# Reshaping a nanobody against ribonuclease VapC

The target, ribonuclease VapC from Alphaproteobacteria: MFVDASAWAAIILSEPEVDAFEAKVFNAGFVLTSALATWETVRAVMRVSLQSQAKVQMIVAGYQRGVGARLVPIGEAEQEQALLAHARFGKGVHPARLNMGDCFAYACARTNGVPLLYKGDDFPLTDIEVA

The starting nanobody (both chains are numbered sequentially): QVQLQESGGGVVGPGGSLRLACAFSGRTSSIVARAWFRQTPGEERDFVAAIFSRFGGASYGDFVEGRFTITRDNAKNTVNLQMNFLKPEDTADYYCAALDLNVPSDGFDYWGQGTQVTVSS

This is the structural model for those sequences.
Amino acid sequence: MFVDASAWAAIILSEPEVDAFEAKVFNAGFVLTSALATWETVRAVMRVSLQSQAKVQMIVAGYQRGVGARLVPIGEAEQEQALLAHARFGKGVHPARLNMGDCFAYACARTNGVPLLYKGDDFPLTDIEVA
Amino acid sequence: QVQLQESGGGVVGPGGSLRLACAFSGRTSSIVARAWFRQTPGEERDFVAAIFSRFGGASYGDFVEGRFTITRDNAKNTVNLQMNFLKPEDTADYYCAALDLNVPSDGFDYWGQGTQVTVSS
């Protein structure tokens, strides 16, 4: 599975979905994420927890390492898929209102042939397979 | 408030094994990491091992070299450190620690009093 920043943040902040998301992560054959999703996760956790970047980075990196998360590259294929996702589902185009981070999470899941783990109402309005 | 209590320290010969335990009590709902550190007199604390998920998943300091295993027992609210193939260099005070997302600091927020491990020649 590819884990979006919304799911990482839900786990780390102990949101209501934490039990379900942790179970899915540990039952997955392999766990993928990206540098962009990690960047967004750190920013989101900092905003909510009001903790320092150093503390939040240590927590995010420690959790991702502990579950064996692998970073997938964002290259030309992901760029193409992200632009297509924005054209179809993007903010200002579609009720899903995918932002840049969402479009790249969508793209990484598609190019790696895996479902997406996420929280919220944006991705359900798309054609992405949910994890 | 969270209290941490280490146990299981002692004296062992080279190549021996010890199992340390850390019992957690109090409000643990915001604890995002549970860890072991060690310290020799006059030195900074060294990272030994940490566990960030209640299902497992662990990270280790480089010097561990596969000899130690951190595990979590959710029913007992404990974190354990199995130490195998102990070397004299492993002689130190061992501390358990917890990282609380709700405490404004740059590091681990709660510490136990420590338990001594001595590896005698």

All structures and binding effects here, however plausible, are computed and have not been measured.

## CDR2 and its surroundings

Q: Binder Phe52 rests on target Ile59, Gly62 and Tyr63, Arg54 forms salt bridges with target Asp19 and Glu22, and Phe55 covers target Glu22, Ala23 and Phe26. How do F52E, R54I and F55V affect predicted binding strength?

A: It falls sharply, and no reliable complex emerges. Losing aromatic surface and a charge pairing while putting an acid against nonpolar residues could all contribute.

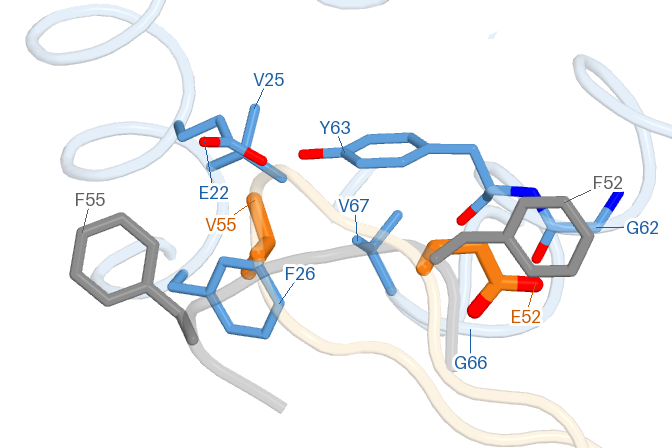
F52E and F55V, overlaid on the earlier pose near target Glu22, Phe26 and Tyr63, with old side chains gray, new ones orange and target residues blue. Dashes in these pictures mark polar contacts in a single prediction; the description keeps to bonds found in a majority of the models.

Q: Binder Arg34 has no lasting target contact, and Ala58 grazes target Gly66. Do R34M and A58L reduce predicted affinity?

A: Yes, greatly. Leu58 gains a backbone hydrogen bond with target Gly66, but binder Phe52 leaves target Ile59. Met34 stays clear of the target, so any effect it has is probably indirect.

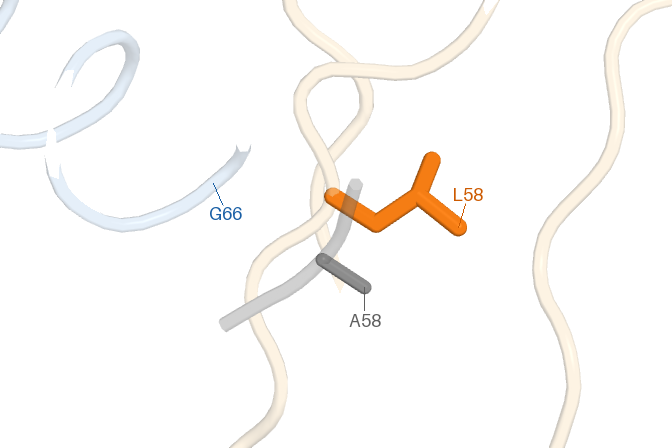
A58L beside target Gly66.

## Around the target's Met58 and Ile59

Q: Binder Ser105 brushes target Gln51, Ser52 and Lys55, while Phe108 lies against target Met58. Would S105G and F108W tighten or loosen the modelled grip?

A: Tighten it, making this the current lead. The contacts do not explain why: Gly105 still only brushes those residues, Trp108 hardly reaches Met58, and binder Leu99 slips off target Lys55 and Ile59.

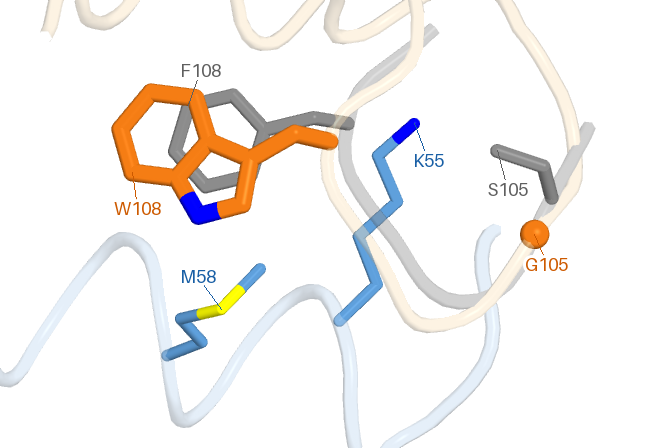
S105G and F108W near target Lys55 and Met58.

Q: Binder Ala33 has no stable contact, Phe52 began against target Ile59, Gly62 and Tyr63, and Ala58 skims target Gly66. Are A33L, F52I and A58I predicted to help, hurt or be neutral?

A: They help, and all enter the current lead. Leu33 reaches target Ile59 and Gly62, Ile52 sits against Tyr63 and Gly66, and Ile58 bonds backbone to backbone with Gly66. Binder Ser53 loses its hydrogen bond to target Glu22. The aliphatic side chains may together cover this helix better, since glycines leave room for a close approach.

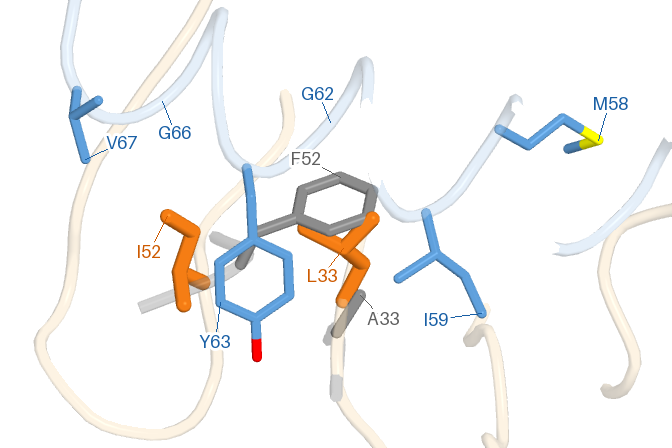
F52I and A33L along target Ile59, Gly62, Tyr63 and Gly66.

Q: Binder Leu33 touches target Ile59 and Gly62, and Leu99 touches target Lys55 and Met58. Leu101 meets target Ser49, with a backbone hydrogen bond to Gln51. After L33F, L99Y and L101F, how well is the binder expected to bind?

A: Probably far less well, with no dependable pose. The rigid rings may crowd spaces that suit leucine.

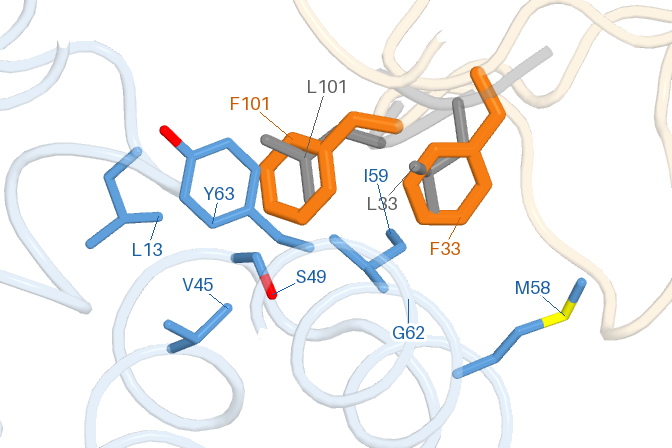
L101F and L33F near target Val45, Ser49, Ile59 and Gly62.

Q: Binder Leu33 covers target Ile59 and Gly62, and Ser59 leans on target Arg65. What do L33K and S59F do to computed binding strength?

A: It drops steeply, and the binder's placement becomes uncertain. Lysine brings a charge to a nonpolar patch, a plausible cost, though the bulky Phe59 could also be responsible.

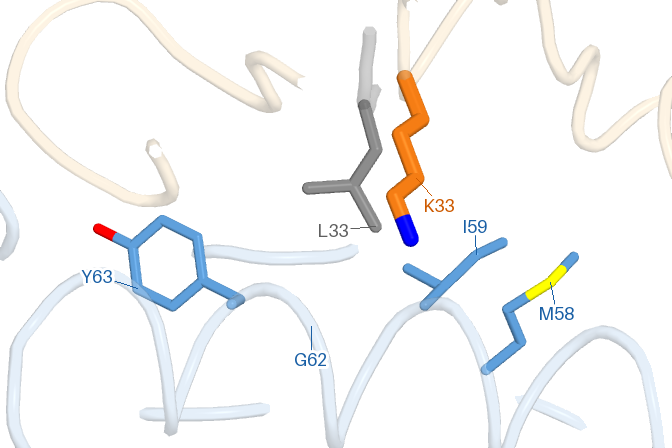
L33K near target Ile59 and Gly62.

## CDR3 and the target's Lys55

Q: Binder Leu99 contacts target Lys55 and Met58, and the Asp100 backbone hydrogen-bonds to that lysine. Do L99M and D100E lower predicted affinity?

A: Yes, by a lot. Both keep their contacts, and Met99 adds target Ile59. However, the backbone bonds from binder Tyr60 to target Arg65 and binder Gly105 to target Ser52 disappear, suggesting a shift in how the binder sits.

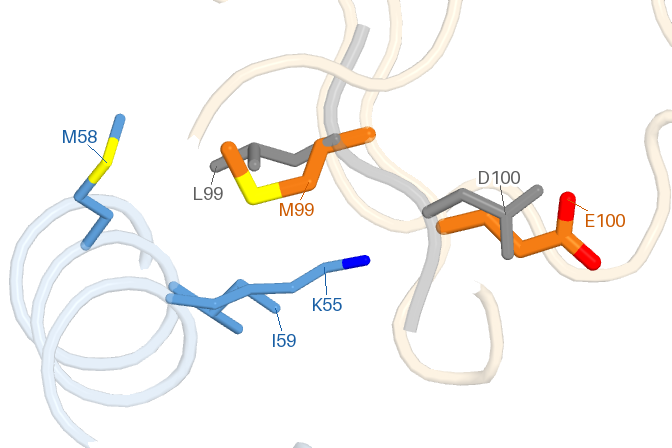
L99M and D100E beside target Lys55, Met58 and Ile59.

Q: Binder Ser53 now lacks a consistent contact, while Leu101 touches target Ser49 and bonds through its backbone to Gln51. Would S53P and L101A tighten or loosen the predicted hold?

A: Loosen it considerably. Ala101 keeps the backbone bond but loses Ser49, and binder Leu33 leaves target Ile59. Alanine probably leaves a gap, and proline, still out of contact, may distort CDR2.

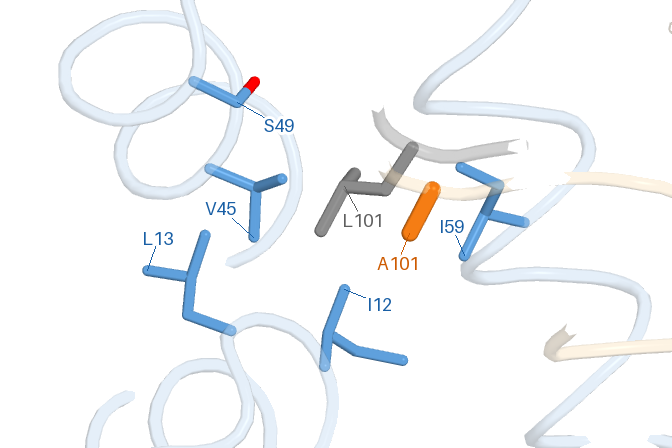
L101A near target Leu13, Val45, Ser49 and Ile59.

Q: Binder Ile58 and Val103 make backbone hydrogen bonds to target Gly66 and Lys55, respectively. In the prediction, are I58Q and V103Y helpful, harmful or neutral?

A: Roughly neutral, so the current lead stands. Both bonds survive, while contacts elsewhere are gained and lost. Main-chain bonding may explain why such different side chains are tolerated here.

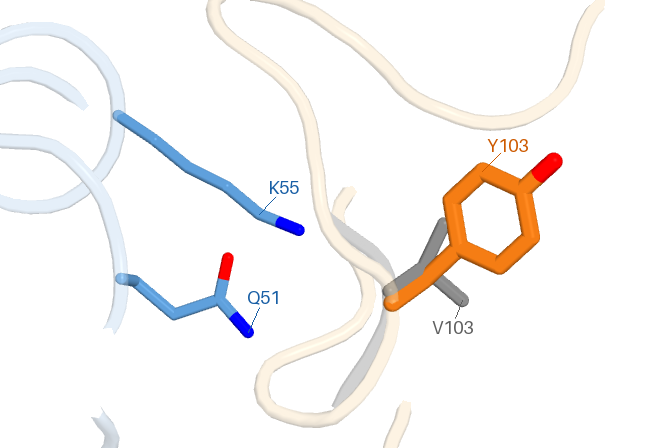
V103Y beside target Gln51 and Lys55.

Q: In the current lead, the binder's Gly105 backbone and Asp106 both hydrogen-bond to target Ser52, and Asp106 touches target Ala54. How well should the binder hold after G105N and D106E?

A: Much less well, according to the prediction. Asn105 loses the backbone bond, and Glu106 keeps Ser52 but leaves Ala54. This stretch of loop may need compact residues.

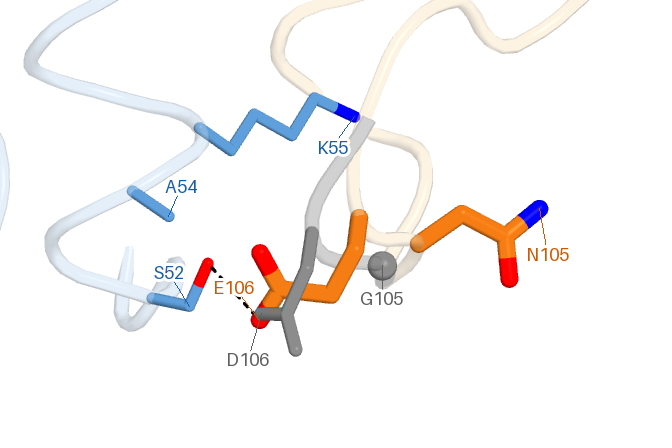
D106E and G105N near target Ser52, Ala54 and Lys55.

## Across the three loops

Q: Binder Leu33 lies on target Ile59 and Gly62, Ser59 touches target Arg65, and the Val103 backbone bonds to target Lys55. What is the predicted impact of L33I, S59H and V103M?

A: Binding weakens markedly. His59 adds a hydrogen bond to Arg65 and Met103 retains its own, but Ile33 reaches only Gly62, and binder Arg54 loses packing against target Val18 and Glu22. The lost packing may outweigh the polar gains.

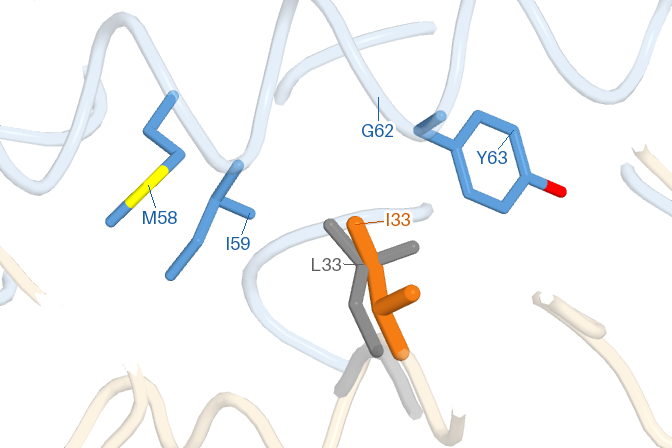
L33I near target Ile59 and Gly62.

Q: Binder Phe55 covers target Glu22, Phe26 and Val67, and the Asp100 backbone bonds to target Lys55. Do F55I and D100E reduce computed affinity?

A: No, they raise it, and both join the current lead. Ile55 keeps Glu22 and Phe26, and Glu100 keeps the backbone bond. Target Ile59 trades binder Val32 and Leu33 for Leu99 and Leu101, and Leu101 also reaches target Val45. Better seating of CDR3 may explain the gain. D100E also appeared in a losing pair, so its own contribution is unclear.

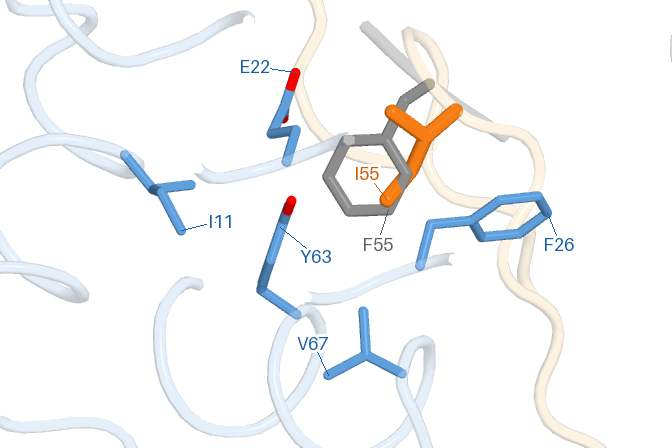
F55I near target Glu22, Phe26 and Val67.

Q: Binder Ser59 meets target Arg65, Leu99 spans target Lys55, Met58 and Ile59, and Pro104 skims target Gln51. Would S59L, L99Q and P104H tighten or loosen the modelled grip?

A: Loosen it severely, leaving no convincing pose. Glutamine puts a polar amide on a largely greasy surface, and removing proline may relax the loop's shape.

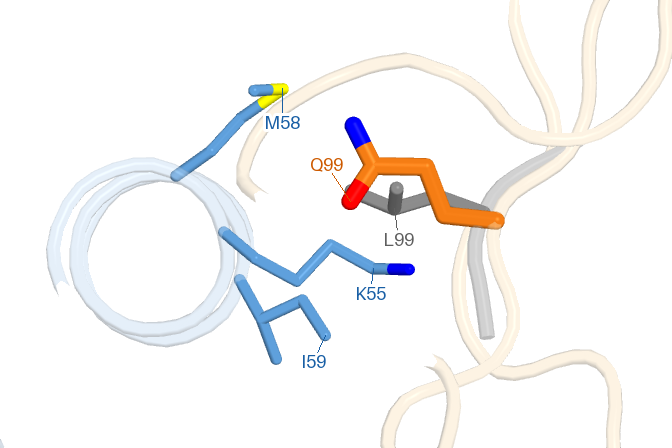
L99Q, overlaid on the earlier pose beside target Lys55, Met58 and Ile59.

## The nonpolar contacts of CDR2 and CDR3

Q: Binder Ile58 bonds to the target Gly66 backbone, Leu101 nestles among target Val45, Ser49 and Ile59, and Trp108 rests on target Met58. Are I58L, L101Y and W108F expected to help, hurt or be neutral?

A: They hurt badly, and the predicted complex is unreliable. Tyrosine may be too large for the leucine's niche, though the other replacements could share the blame.

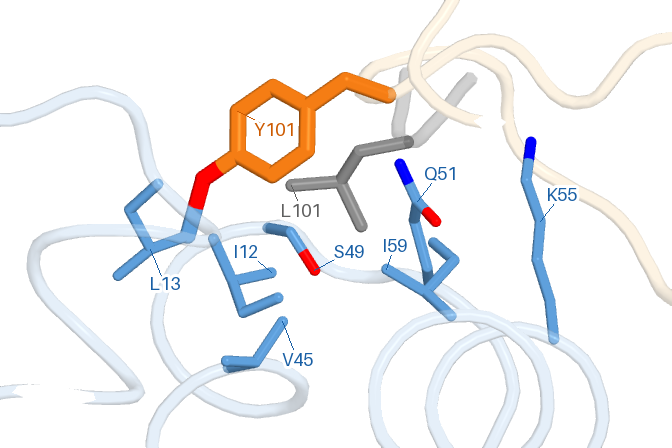
L101Y among target Leu13, Val45, Ser49 and Ile59.

Q: Binder Ile52 touches target Tyr63 and Gly66, and Leu101 touches target Val45, Ser49 and Ile59. After I52A and L101T, how good is predicted binding?

A: Far poorer, with no settled binding mode. Both replacements remove nonpolar surface, probably leaving their sites underfilled.

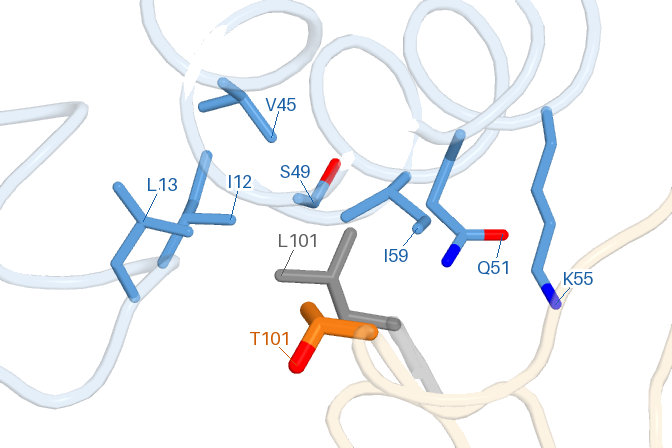
L101T near target Val45, Ser49 and Ile59.

Q: Binder Leu101 sits among target Val45, Ser49 and Ile59, and the Val103 backbone bonds to target Lys55. How do L101Y and V103A change modelled binding strength?

A: It decreases. Ala103 keeps its bond and binder Asn102 gains one to target Gln51, but Tyr101 exchanges the leucine's partners for target Leu13. That poorer fit is the likelier cause.

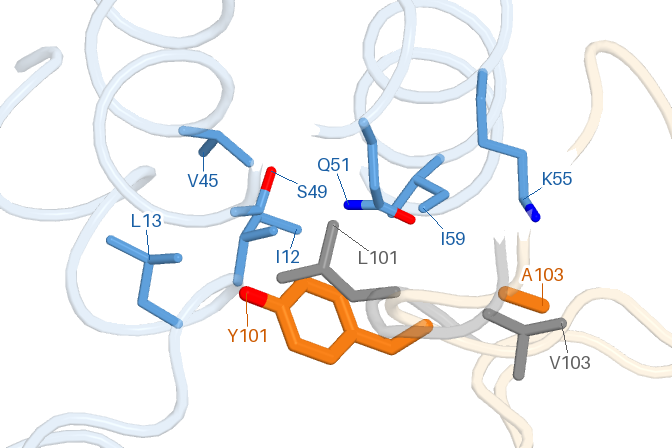
L101Y and V103A near target Leu13, Ser49, Gln51 and Lys55.

Q: Binder Ile52 lies against target Tyr63 and Gly66, and Leu99 against target Lys55, Met58 and Ile59. Do I52L and L99Y reduce expected affinity?

A: Yes, substantially. Leu52 keeps the same partners, while Tyr99 leaves Lys55 and hydrogen-bonds to the Met58 backbone. Binder Leu101 loses target Val45 and Trp108 loses Met58, suggesting that the ring displaces its neighbours.

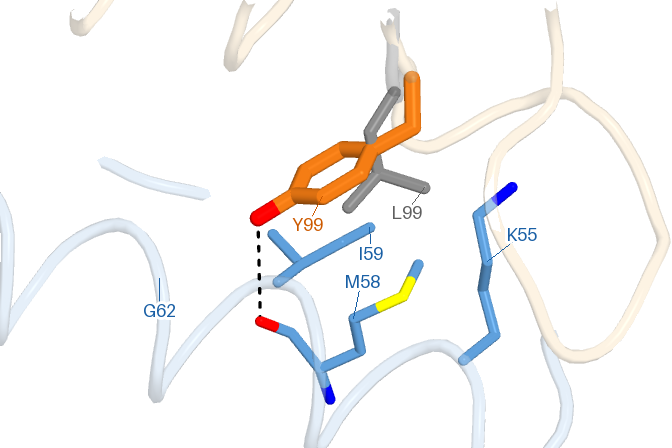
L99Y beside target Lys55, Met58, Ile59 and Gly62.

## What this target wants

The best design carries A33L, F52I, F55I, A58I, D100E, S105G and F108W. It is predicted to bind far better than the start, with a confidently modelled interface.

Its sequence: QVQLQESGGGVVGPGGSLRLACAFSGRTSSIVLRAWFRQTPGEERDFVAAIISRIGGISYGDFVEGRFTITRDNAKNTVNLQMNFLKPEDTADYYCAALELNVPGDGWDYWGQGTQVTVSS

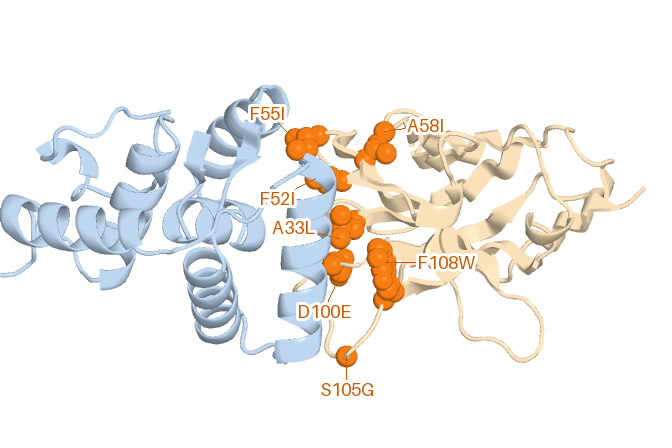
The final complex, with the target pale blue, the binder pale orange and changed side chains as orange spheres.

The predictions favor medium-sized aliphatic side chains along the target's helices. Binder Leu99 and Leu101 together cover target Val45, Ser49, Lys55, Met58 and Ile59, with Trp108 also against Met58. Binder Leu33 and Ile52 cover target Gly62, Tyr63 and Gly66, while Ile55 meets Glu22 and Phe26.

Around this core, the favored design pairs binder Arg54 with target Asp19 and Glu22, and binder Asp109 with target Lys55. Compact Gly105 and Asp106 bond to target Ser52, and small Ser59 touches target Arg65. Binder positions 58, 100 and 103 bond through their backbones and appear more tolerant of side-chain changes.

Because replacements always came in groups, lessons about single positions remain inferences. Still, the predictions argue against rings at binder positions 33, 99 and 101, shrinking 52 or 101, placing charged or polar groups on the nonpolar core, and buying an extra hydrogen bond at the cost of packing.